The target is a DUF1801 domain-containing protein from Thalassospira.

Target sequence: MEVRGWIFELAATDPAIGKITETLKWGEPAWLTPSRSGTTIRADWKSKTAGQIAIYVNCQTDLIDRVRSHFEGILQCEGNRAIILPLDRPLPEGPVKTVLGWALTYHHDKRKR

Starting antibody Fv, numbered sequentially along each chain: VH: QVQLQETGGGLVQPGASMKLSCKASGFTPKYYVSYWVRQRPGQGLEWVAWIGSETGSTDYNDKVKGRATITRDTSSNTAYLQMSSLTSEDTAVYYCARLAGPDVYWGQGTTVTVSS VL: DIVLTQTPLTLPVSPGQRATISCRASQSLTGGGFHLLQWYQQKPGQPPKLLVYWQSNLASGVPARFSGSGSGTDFTLTIHPVEPEDFATYFCQQIYRYSYTFGGGTKLEIK

The two are predicted to dock like this:
Amino acid sequence: MEVRGWIFELAATDPAIGKITETLKWGEPAWLTPSRSGTTIRADWKSKTAGQIAIYVNCQTDLIDRVRSHFEGILQCEGNRAIILPLDRPLPEGPVKTVLGWALTYHHDKRKR
Amino acid sequence: QVQLQETGGGLVQPGASMKLSCKASGFTPKYYVSYWVRQRPGQGLEWVAWIGSETGSTDYNDKVKGRATITRDTSSNTAYLQMSSLTSEDTAVYYCARLAGPDVYWGQGTTVTVSS
Amino acid sequence: DIVLTQTPLTLPVSPGQRATISCRASQSLTGGGFHLLQWYQQKPGQPPKLLVYWQSNLASGVPARFSGSGSGTDFTLTIHPVEPEDFATYFCQQIYRYSYTFGGGTKLEIK
């Protein structure tokens, strides 16, 4: 899975992220940072609506606001926690990895501020 | 046609407070970041503070943290920057800006002069 | 905070020549080849004007003689050919981390 690969790549290249704990929540992957540098990322890889996957972030963060303000026209969001990735086209690696990195360092970045 | 207009500049004494306003007209994006950037005489650009449109999340440059507050009034499409304990180092042109996807809109700036 | 270091501080060129301005970030700005780095032009008494967004995309109305490139920590704004109206100060800005820092500026001057 490309998203999984990107999460581990980000963790290997950014010491602020630290280790990643991968788990399953009701058959769906979730990624946590035991160091508490970031917030939980989940993916919905089950195709409830054919042709897309969703990445979920914690709805208590400002991450979806940031995605919408920075990536309008590139990334689609639903509600206050979901980023929608259509599968009828290549996944936008750069924007997606940027958002994943923001999530994985969310609390680290807030503490420095 | 998007226009941002700063108001609230002028001459202030050291130790005083100021409140700057940034009113947006013709600005329709729902999701954006409002931020303030200042430029000291003969110097470069320095970000001051930002506020997000949805949750109202904020952050501040370390040089103003503790004495600056950024707020917004969505009903009037206006953002505010309030700063206290002003010194001559705060003398600058203050610009407001809005980031919405690929677009960045800037105001014309308002000048704050802190005379000693 | 991410520090952006611009070089040179002053760049004298003649109209018709090529100008190359560098911006170096203290931390990588990349999320898989995508870079939240902006370039601005500023003339005296005016607000900054967006030239390039997301490292390499020209803002609306910006002439094709401007281009942005680079990756990771090293970014470049190129102007060729330089026109008389291009003499101004240029700033890079990152919007990748919360602190939206600017480079120190590069003044493009007539030679």
């Amino acid at each position: 899975m490309e998203v999984r690969g990107w999460i581990f790549e980000l963790a290997a290249t950014d010491p602020a992220i630290g280790k990643i704990t991968e788990t399953l929540k009701w058959g769906e992957p979730a990624w946590l940072t035991p160091s508490r540098s970031g917030t939980t990322i989940r993916a919905d890889w089950k195709s409830k609506t054919a042709g897309q996957i969703a990445i979920y972030v914690n709805c208590q963060t400002d991450l979806i606001d940031r995605v919408r303000s920075h990536f309008e026209g590139i990334l689609q969001c639903e509600g206050n926690r979901a980023i929608i990735l259509p599968l009828d086209r290549p996944l936008p690696e750069g924007p997606v990895k940027t958002v994943l990195g923001w999530a994985l360092t969310y609390h680290h970045d807030k503490r420095k501020r | 046609q998007v226009q941002l207009q700063e108001t609230g500049g002028g001459l202030v004494q050291p130790g005083a407070s100021m409140k700057l306003s940034c009113k947006a007209s013709g600005f329709t994006p729902k999701y954006y970041v409002s931020y303030w950037v200042r430029q000291r005489p003969g110097q470069g650009l320095e970000w001051v503070a930002w506020i997000g449109s949805e949750t109202g999340s904020t952050d501040y440059n370390d040089k103003v943290k503790g004495r600056a507050t950024i707020t917004r009034d969505t009903s009037s499409n206006t953002a505010y920057l309030q700063m206290s304990s002003l010194t001559s180092e705060d003398t600058a042109v203050y610009y407001c800006a809005r980031l919405a996807g690929p677009d960045v809109y800037w105001g014309q700036g308002t000048t704050v002069t802190v005379s000693s | 905070d991410i520090v952006l270091t611009q070089t040179p501080l002053t760049l004298p060129v003649s109209p018709g020549q090529r100008a190359t301005i560098s911006c170096r970030a203290s931390q990588s700005l990349t999320g898989g080849g995508f870079h939240l780095l902006q370039w601005y032009q500023q003339k005296p008494g005016q607000p900054p004007k967006l030239l390039v967004y997301w490292q390499s995309n020209l803002a609306s109305g910006v002439p094709a003689r401007f281009s942005g490139s680079g990756s990771g920590t090293d970014f470049t704004l190129t102007i060729h050919p330089v026109e008389p109206e291009d003499f101004a100060t240029y700033f890079c800005q990152q919007i990748y981390r919360y602190s939206y820092t600017f480079g120190g500026g590069t003044k493009l001057e007539i030679k």

Every structure and outcome here is a computed prediction, not a laboratory measurement.

## Trial 1

After VH E54N/L99H and VL F34Y, the binder is predicted to hold the target more loosely than the starting design, which remains the incumbent. VH N54 removes a negative charge beside target D65 and bonds to target N80, while the other new side chains keep their predecessors' partners. However, hydrogen bonds from VH T55's backbone to target D65 and from VL Y100 to target H70 disappear, perhaps outweighing that gain.

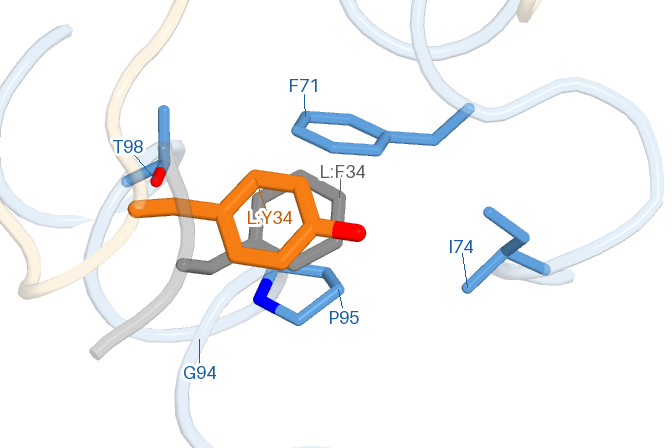
VL F34Y beside target F71, G94 and P95, with the old side chain gray, the new one orange and target residues blue. The close-ups each come from a single predicted structure, whose polar contacts are dashed; a bond that most other predictions lack is treated as absent in the text.

## Trial 2

VH S57D with VL F34S is expected to weaken binding. VH D57 forms salt bridges with target K110 and R113, but puts an acid beside target D62, where serine made a hydrogen bond. VL S34 gains backbone hydrogen bonds yet gives up the ring's packing against target G94 and P95. Either trade could be costly.

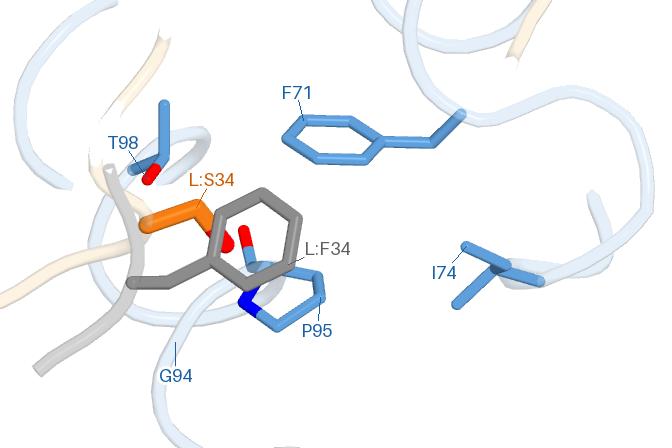
VL F34S with target F71, G94, P95 and T98.

## Trial 3

The VH D59E and VL I95E/S99W variant looks like a worse binder than the incumbent in the prediction. Previously, VH D59 paired with target R113, VL I95 rested against target H70, and VL S99 had no stable partner. The variant cannot be placed reliably on the target, so no new contacts explain the result.

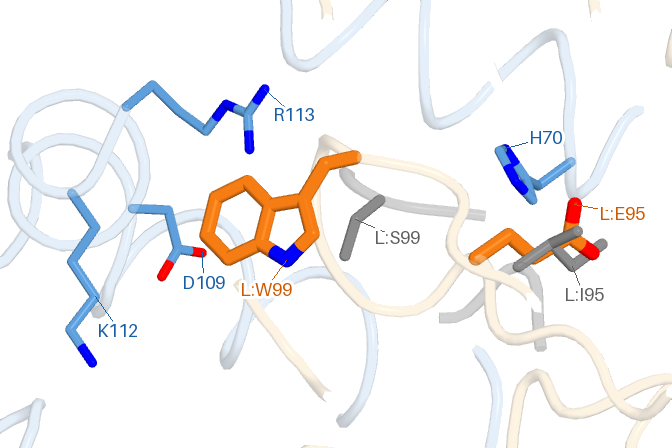
VL I95E/S99W with target H70, D109, K112 and R113.

## Trial 4

With VH E54K/G101S, the modelled binder may well bind less avidly. VH K54 ends the like-charge pairing with target D65 but forms no salt bridge. VH S101 keeps glycine's backbone bond to target S69 and adds contact with target H70, which loses its hydrogen bond to VL Y100. A side chain here may disturb its neighbors.

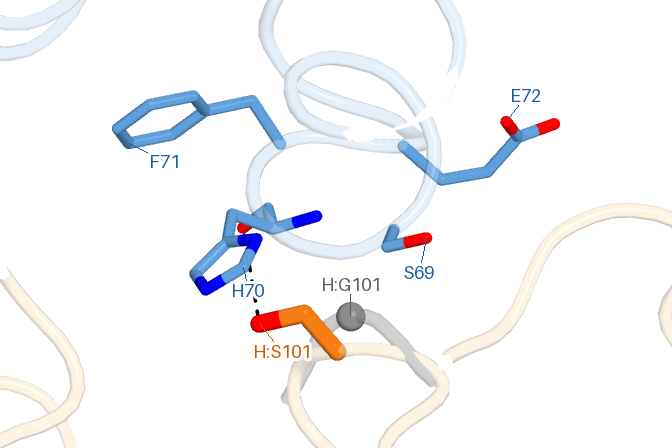
VH G101S with target S69, H70, F71 and E72.

## Trial 5

For VH V33I/D59M and VL G32K, the prediction is improved binding, and this variant becomes the incumbent. The longer VH I33 settles against target S69, which valine only grazed, and nearby VH Y31 and Y32 gain contacts with target E72 and S69. VH M59 still touches target R113 without the salt bridge, while VL K32 finds no lasting partner. A closer CDR-H1 fit is plausible, though no mutation is isolated.

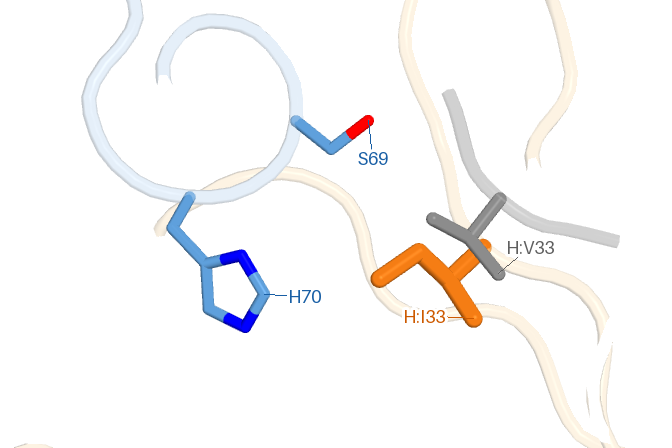
VH V33I with target S69 and H70.

## Trial 6

After VH Y31R/T55S and VL K32S, the binder is predicted to hold on about as tightly as the incumbent, which stays. VH R31 loses tyrosine's contact with target E72 and brings positive charge near target R68. VH S55 preserves the bonds to target D65, and VL S32 gains hydrogen bonds to target E93 and K97. Gains and losses may cancel.

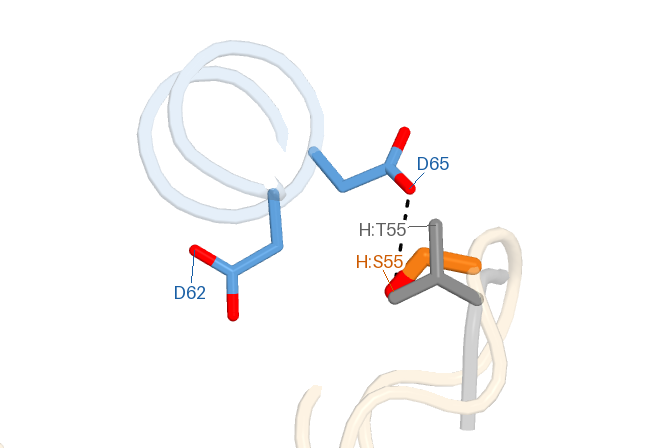
VH T55S with target D62 and D65.

## Trial 7

VH V104D with VL Q55D/Y96F is expected to weaken binding greatly. VL F96 keeps its backbone bonds to target R66 and W102 but no longer packs against the latter. Neither aspartate position has a persistent target contact before or after. The contacts hardly explain so large a drop; the new charges might unsettle the binder's loops.

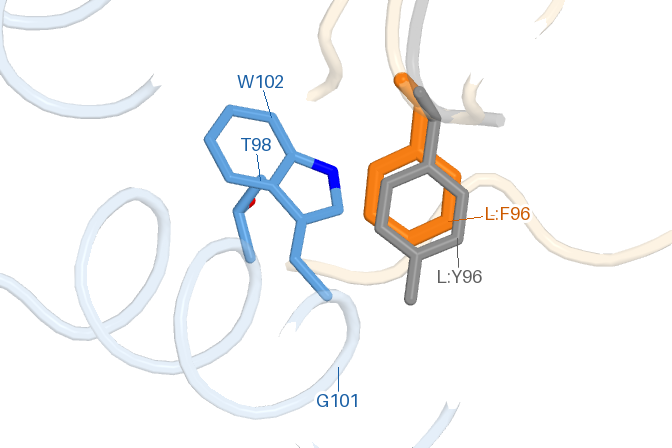
VL Y96F with target T98, G101 and W102.

## Trial 8

The VH Y31I/Y32Q and VL T30V variant looks weaker than the incumbent in the model. VH I31 touches target R68 but no longer E72, and VH Q32 loses the backbone bond to target S69. VL V30 adds packing against target L10 and K97, apparently too little to replace what the tyrosines supplied.

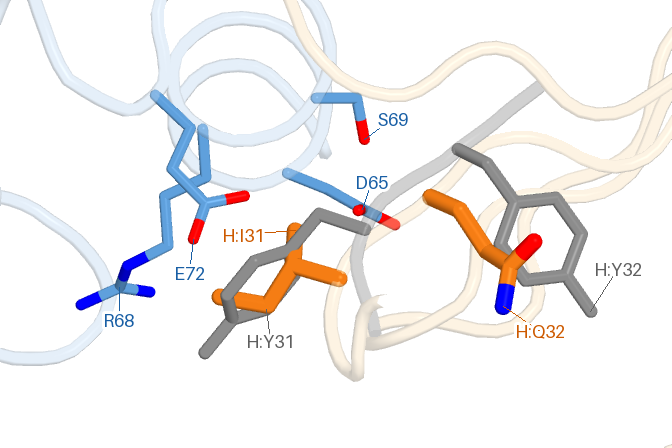
VH Y31I/Y32Q with target D65, R68, S69 and E72.

## Trial 9

With VL W54L/R97K/Y98H, the binder may well bind far less avidly, according to the prediction. In the incumbent, VL W54 covers target F71 and I74, VL R97 forms salt bridges with target D14 and D109, and VL Y98 lies against target D109 and K112. The smaller replacements yield no trustworthy binding geometry, so the blame cannot be divided.

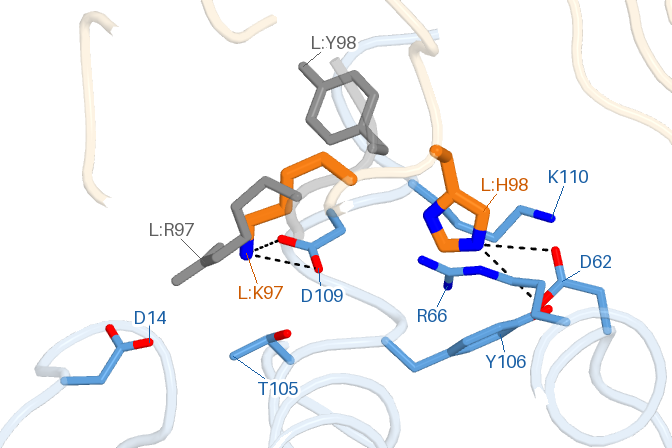
VL R97K/Y98H with target D14, D62, R66, D109 and K110.

## Trial 10

For VH Y31R/T55S, the computed call is weaker binding. VH S55 again keeps threonine's contacts, making VH R31 the likelier culprit: it loses target E72 and sits near the like-charged target R68. Trial 6 differs only by VL K32S, so that serine appears to compensate.

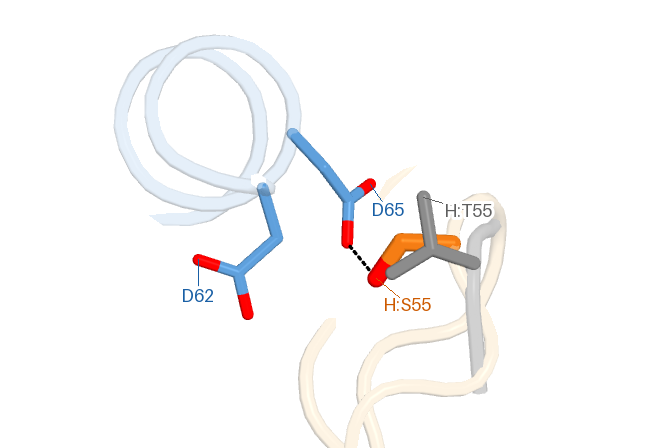
VH T55S with target D62 and D65.

## Trial 11

After VH E54H/G101H and VL W54N, the predicted hold is looser than the incumbent's. VH H54 still touches target D65, and VH H101 adds packing against target H70 and I74. VL N54, however, loses tryptophan's contacts with target F71 and I74, and VH Y31 and Y32 lose theirs with target E72 and S69. A small polar side chain probably covers the hydrophobic patch poorly.

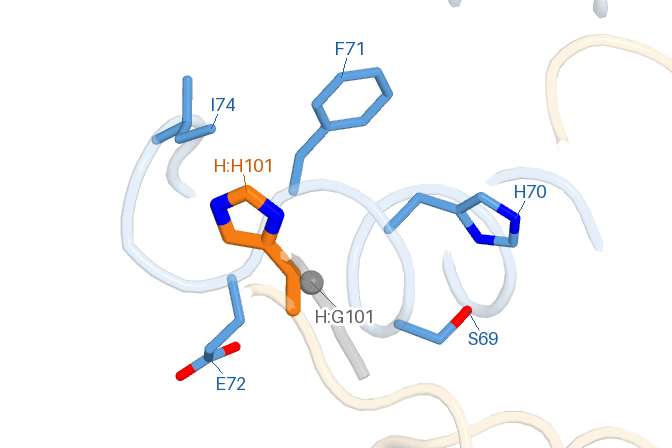
VH G101H with target S69, H70, F71, E72 and I74.

## Trial 12

VH L99V/A100L is expected to weaken binding sharply. VH V99 keeps contact with target H70 and adds a backbone bond to target S69. VH L100 reaches target E72, which alanine did not, while VH Y31 and Y32 lose their contacts with target E72 and S69. Extra bulk in CDR-H3 may displace CDR-H1.

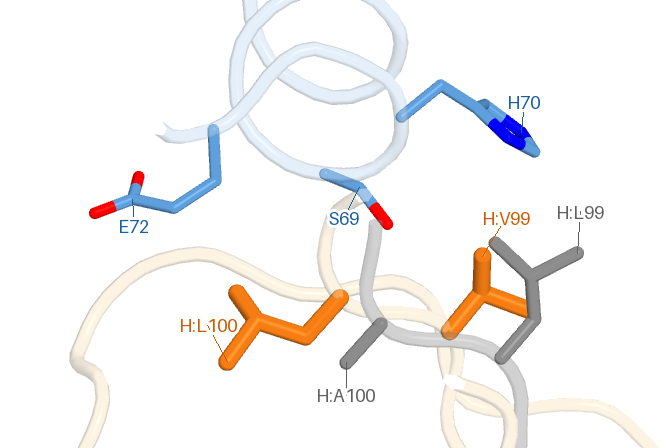
VH L99V/A100L with target S69, H70 and E72.

## Trial 13

The VH T55S and VL T30G/K32S variant looks like a better binder in the prediction and becomes the incumbent. VH S55 retains the bonds to target D65, VL G30 gives up only a glancing contact with target T98, and VL Y98 gains target K110. VL S32 merely brushes target K97, so the contacts explain little. Removing a lysine near that positive residue may help, consistent with trials 6 and 10.

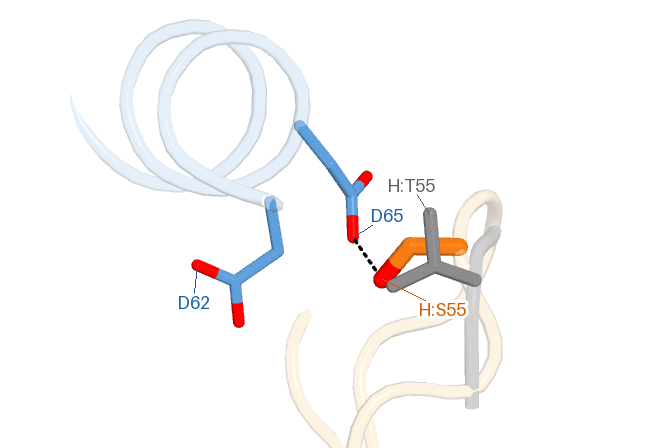
VH T55S with target D62 and D65.

## Trial 14

With VL S32H/F34L/L36H, the modelled binder may well bind much less avidly. VL H32 gains packing against target E93 and K97, and VL L34 keeps phenylalanine's partners with a smaller surface. VL H36 hydrogen-bonds to target T98 but loses leucine's contact with target W102. A polar ring probably suits this largely hydrophobic site poorly.

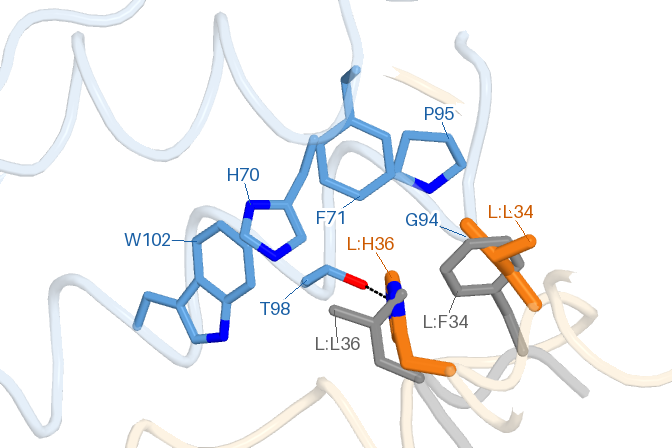
VL F34L/L36H with target F71, G94, P95, T98 and W102.

## Trial 15

For VH L99Q and VL L36V/Y100F, the prediction is far weaker binding. The shorter VL V36 loses target F71 and W102 and only skims T98. VH Q99 and VL F100 have little or no contact with target H70, which their predecessors touched. As in trial 14, the results suggest that VL L36 fills an important space, though it never changes alone.

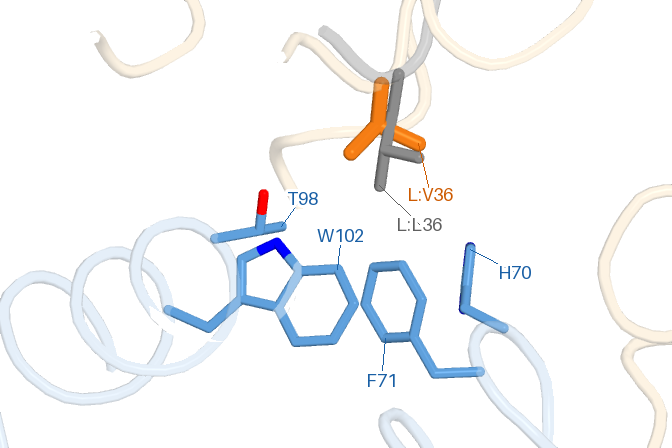
VL L36V with target H70, F71, T98 and W102.

## Trial 16

After VH L99G and VL I95K, the binder is predicted to hold on more tightly, making this the incumbent. VH G99 gives up packing against target H70, and VL K95, like isoleucine, makes only light contacts. Elsewhere, VL S28, Y96 and Y98 gain packing against target D14, G101 and D62, respectively, although VL R97 loses its bond to target T105. Removing leucine may let VL settle closer, but neither mutation is isolated.

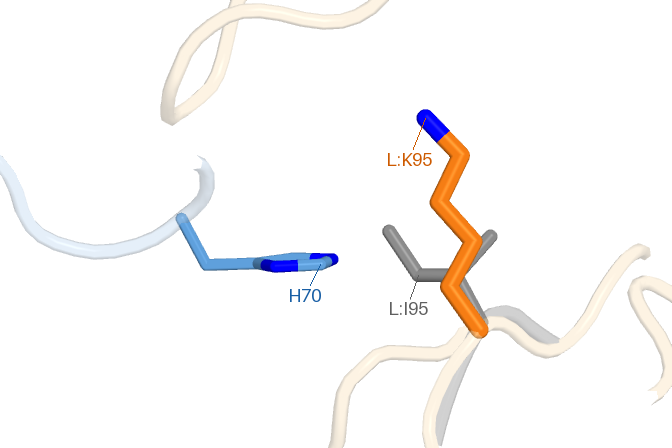
VL I95K with target H70.

## What this target wants

The best design comes from trial 16 and is predicted to bind far better than the start, with a confidently modelled interface. It carries VH V33I/T55S/D59M/L99G and VL T30G/G32S/I95K.

Its sequence: VH: QVQLQETGGGLVQPGASMKLSCKASGFTPKYYISYWVRQRPGQGLEWVAWIGSESGSTMYNDKVKGRATITRDTSSNTAYLQMSSLTSEDTAVYYCARGAGPDVYWGQGTTVTVSS VL: DIVLTQTPLTLPVSPGQRATISCRASQSLGGSGFHLLQWYQQKPGQPPKLLVYWQSNLASGVPARFSGSGSGTDFTLTIHPVEPEDFATYFCQQKYRYSYTFGGGTKLEIK

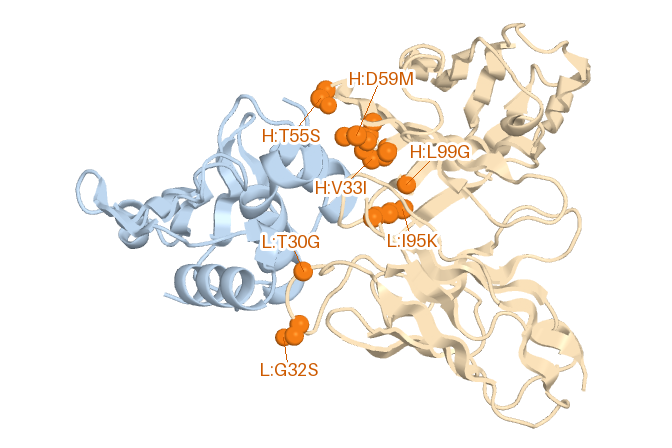
The whole final complex, with the target pale blue, the binder pale orange and side chains that differ from the start as orange spheres.

Because mutations come in groups, individual preferences are inferences. The predictions favor large hydrophobic side chains around target F71: VL F34 also covers target G94 and P95, VL W54 reaches target I74, and VL L36 spans target H70, T98 and W102. In CDR-L3, they favor VL Y96 against target W102, VL R97 between target D14 and D109, and VL Y98 bonding to target D62 and R66.

On VH, they favor aromatic Y31 across target R68 and E72, I33 against target S69, and small hydroxyl side chains at 55 and 57 for target D65 and D62. Small residues suit VH 99 to 101, where the G101 backbone bonds to target S69, and also VL 30 and 32.

The predictions disfavor shrinking or polarizing the hydrophobic VL contacts, adding bulk to CDR-H3, and introducing like charges beside target D62 or R68. New hydrogen bonds and salt bridges do not reliably make up for lost packing.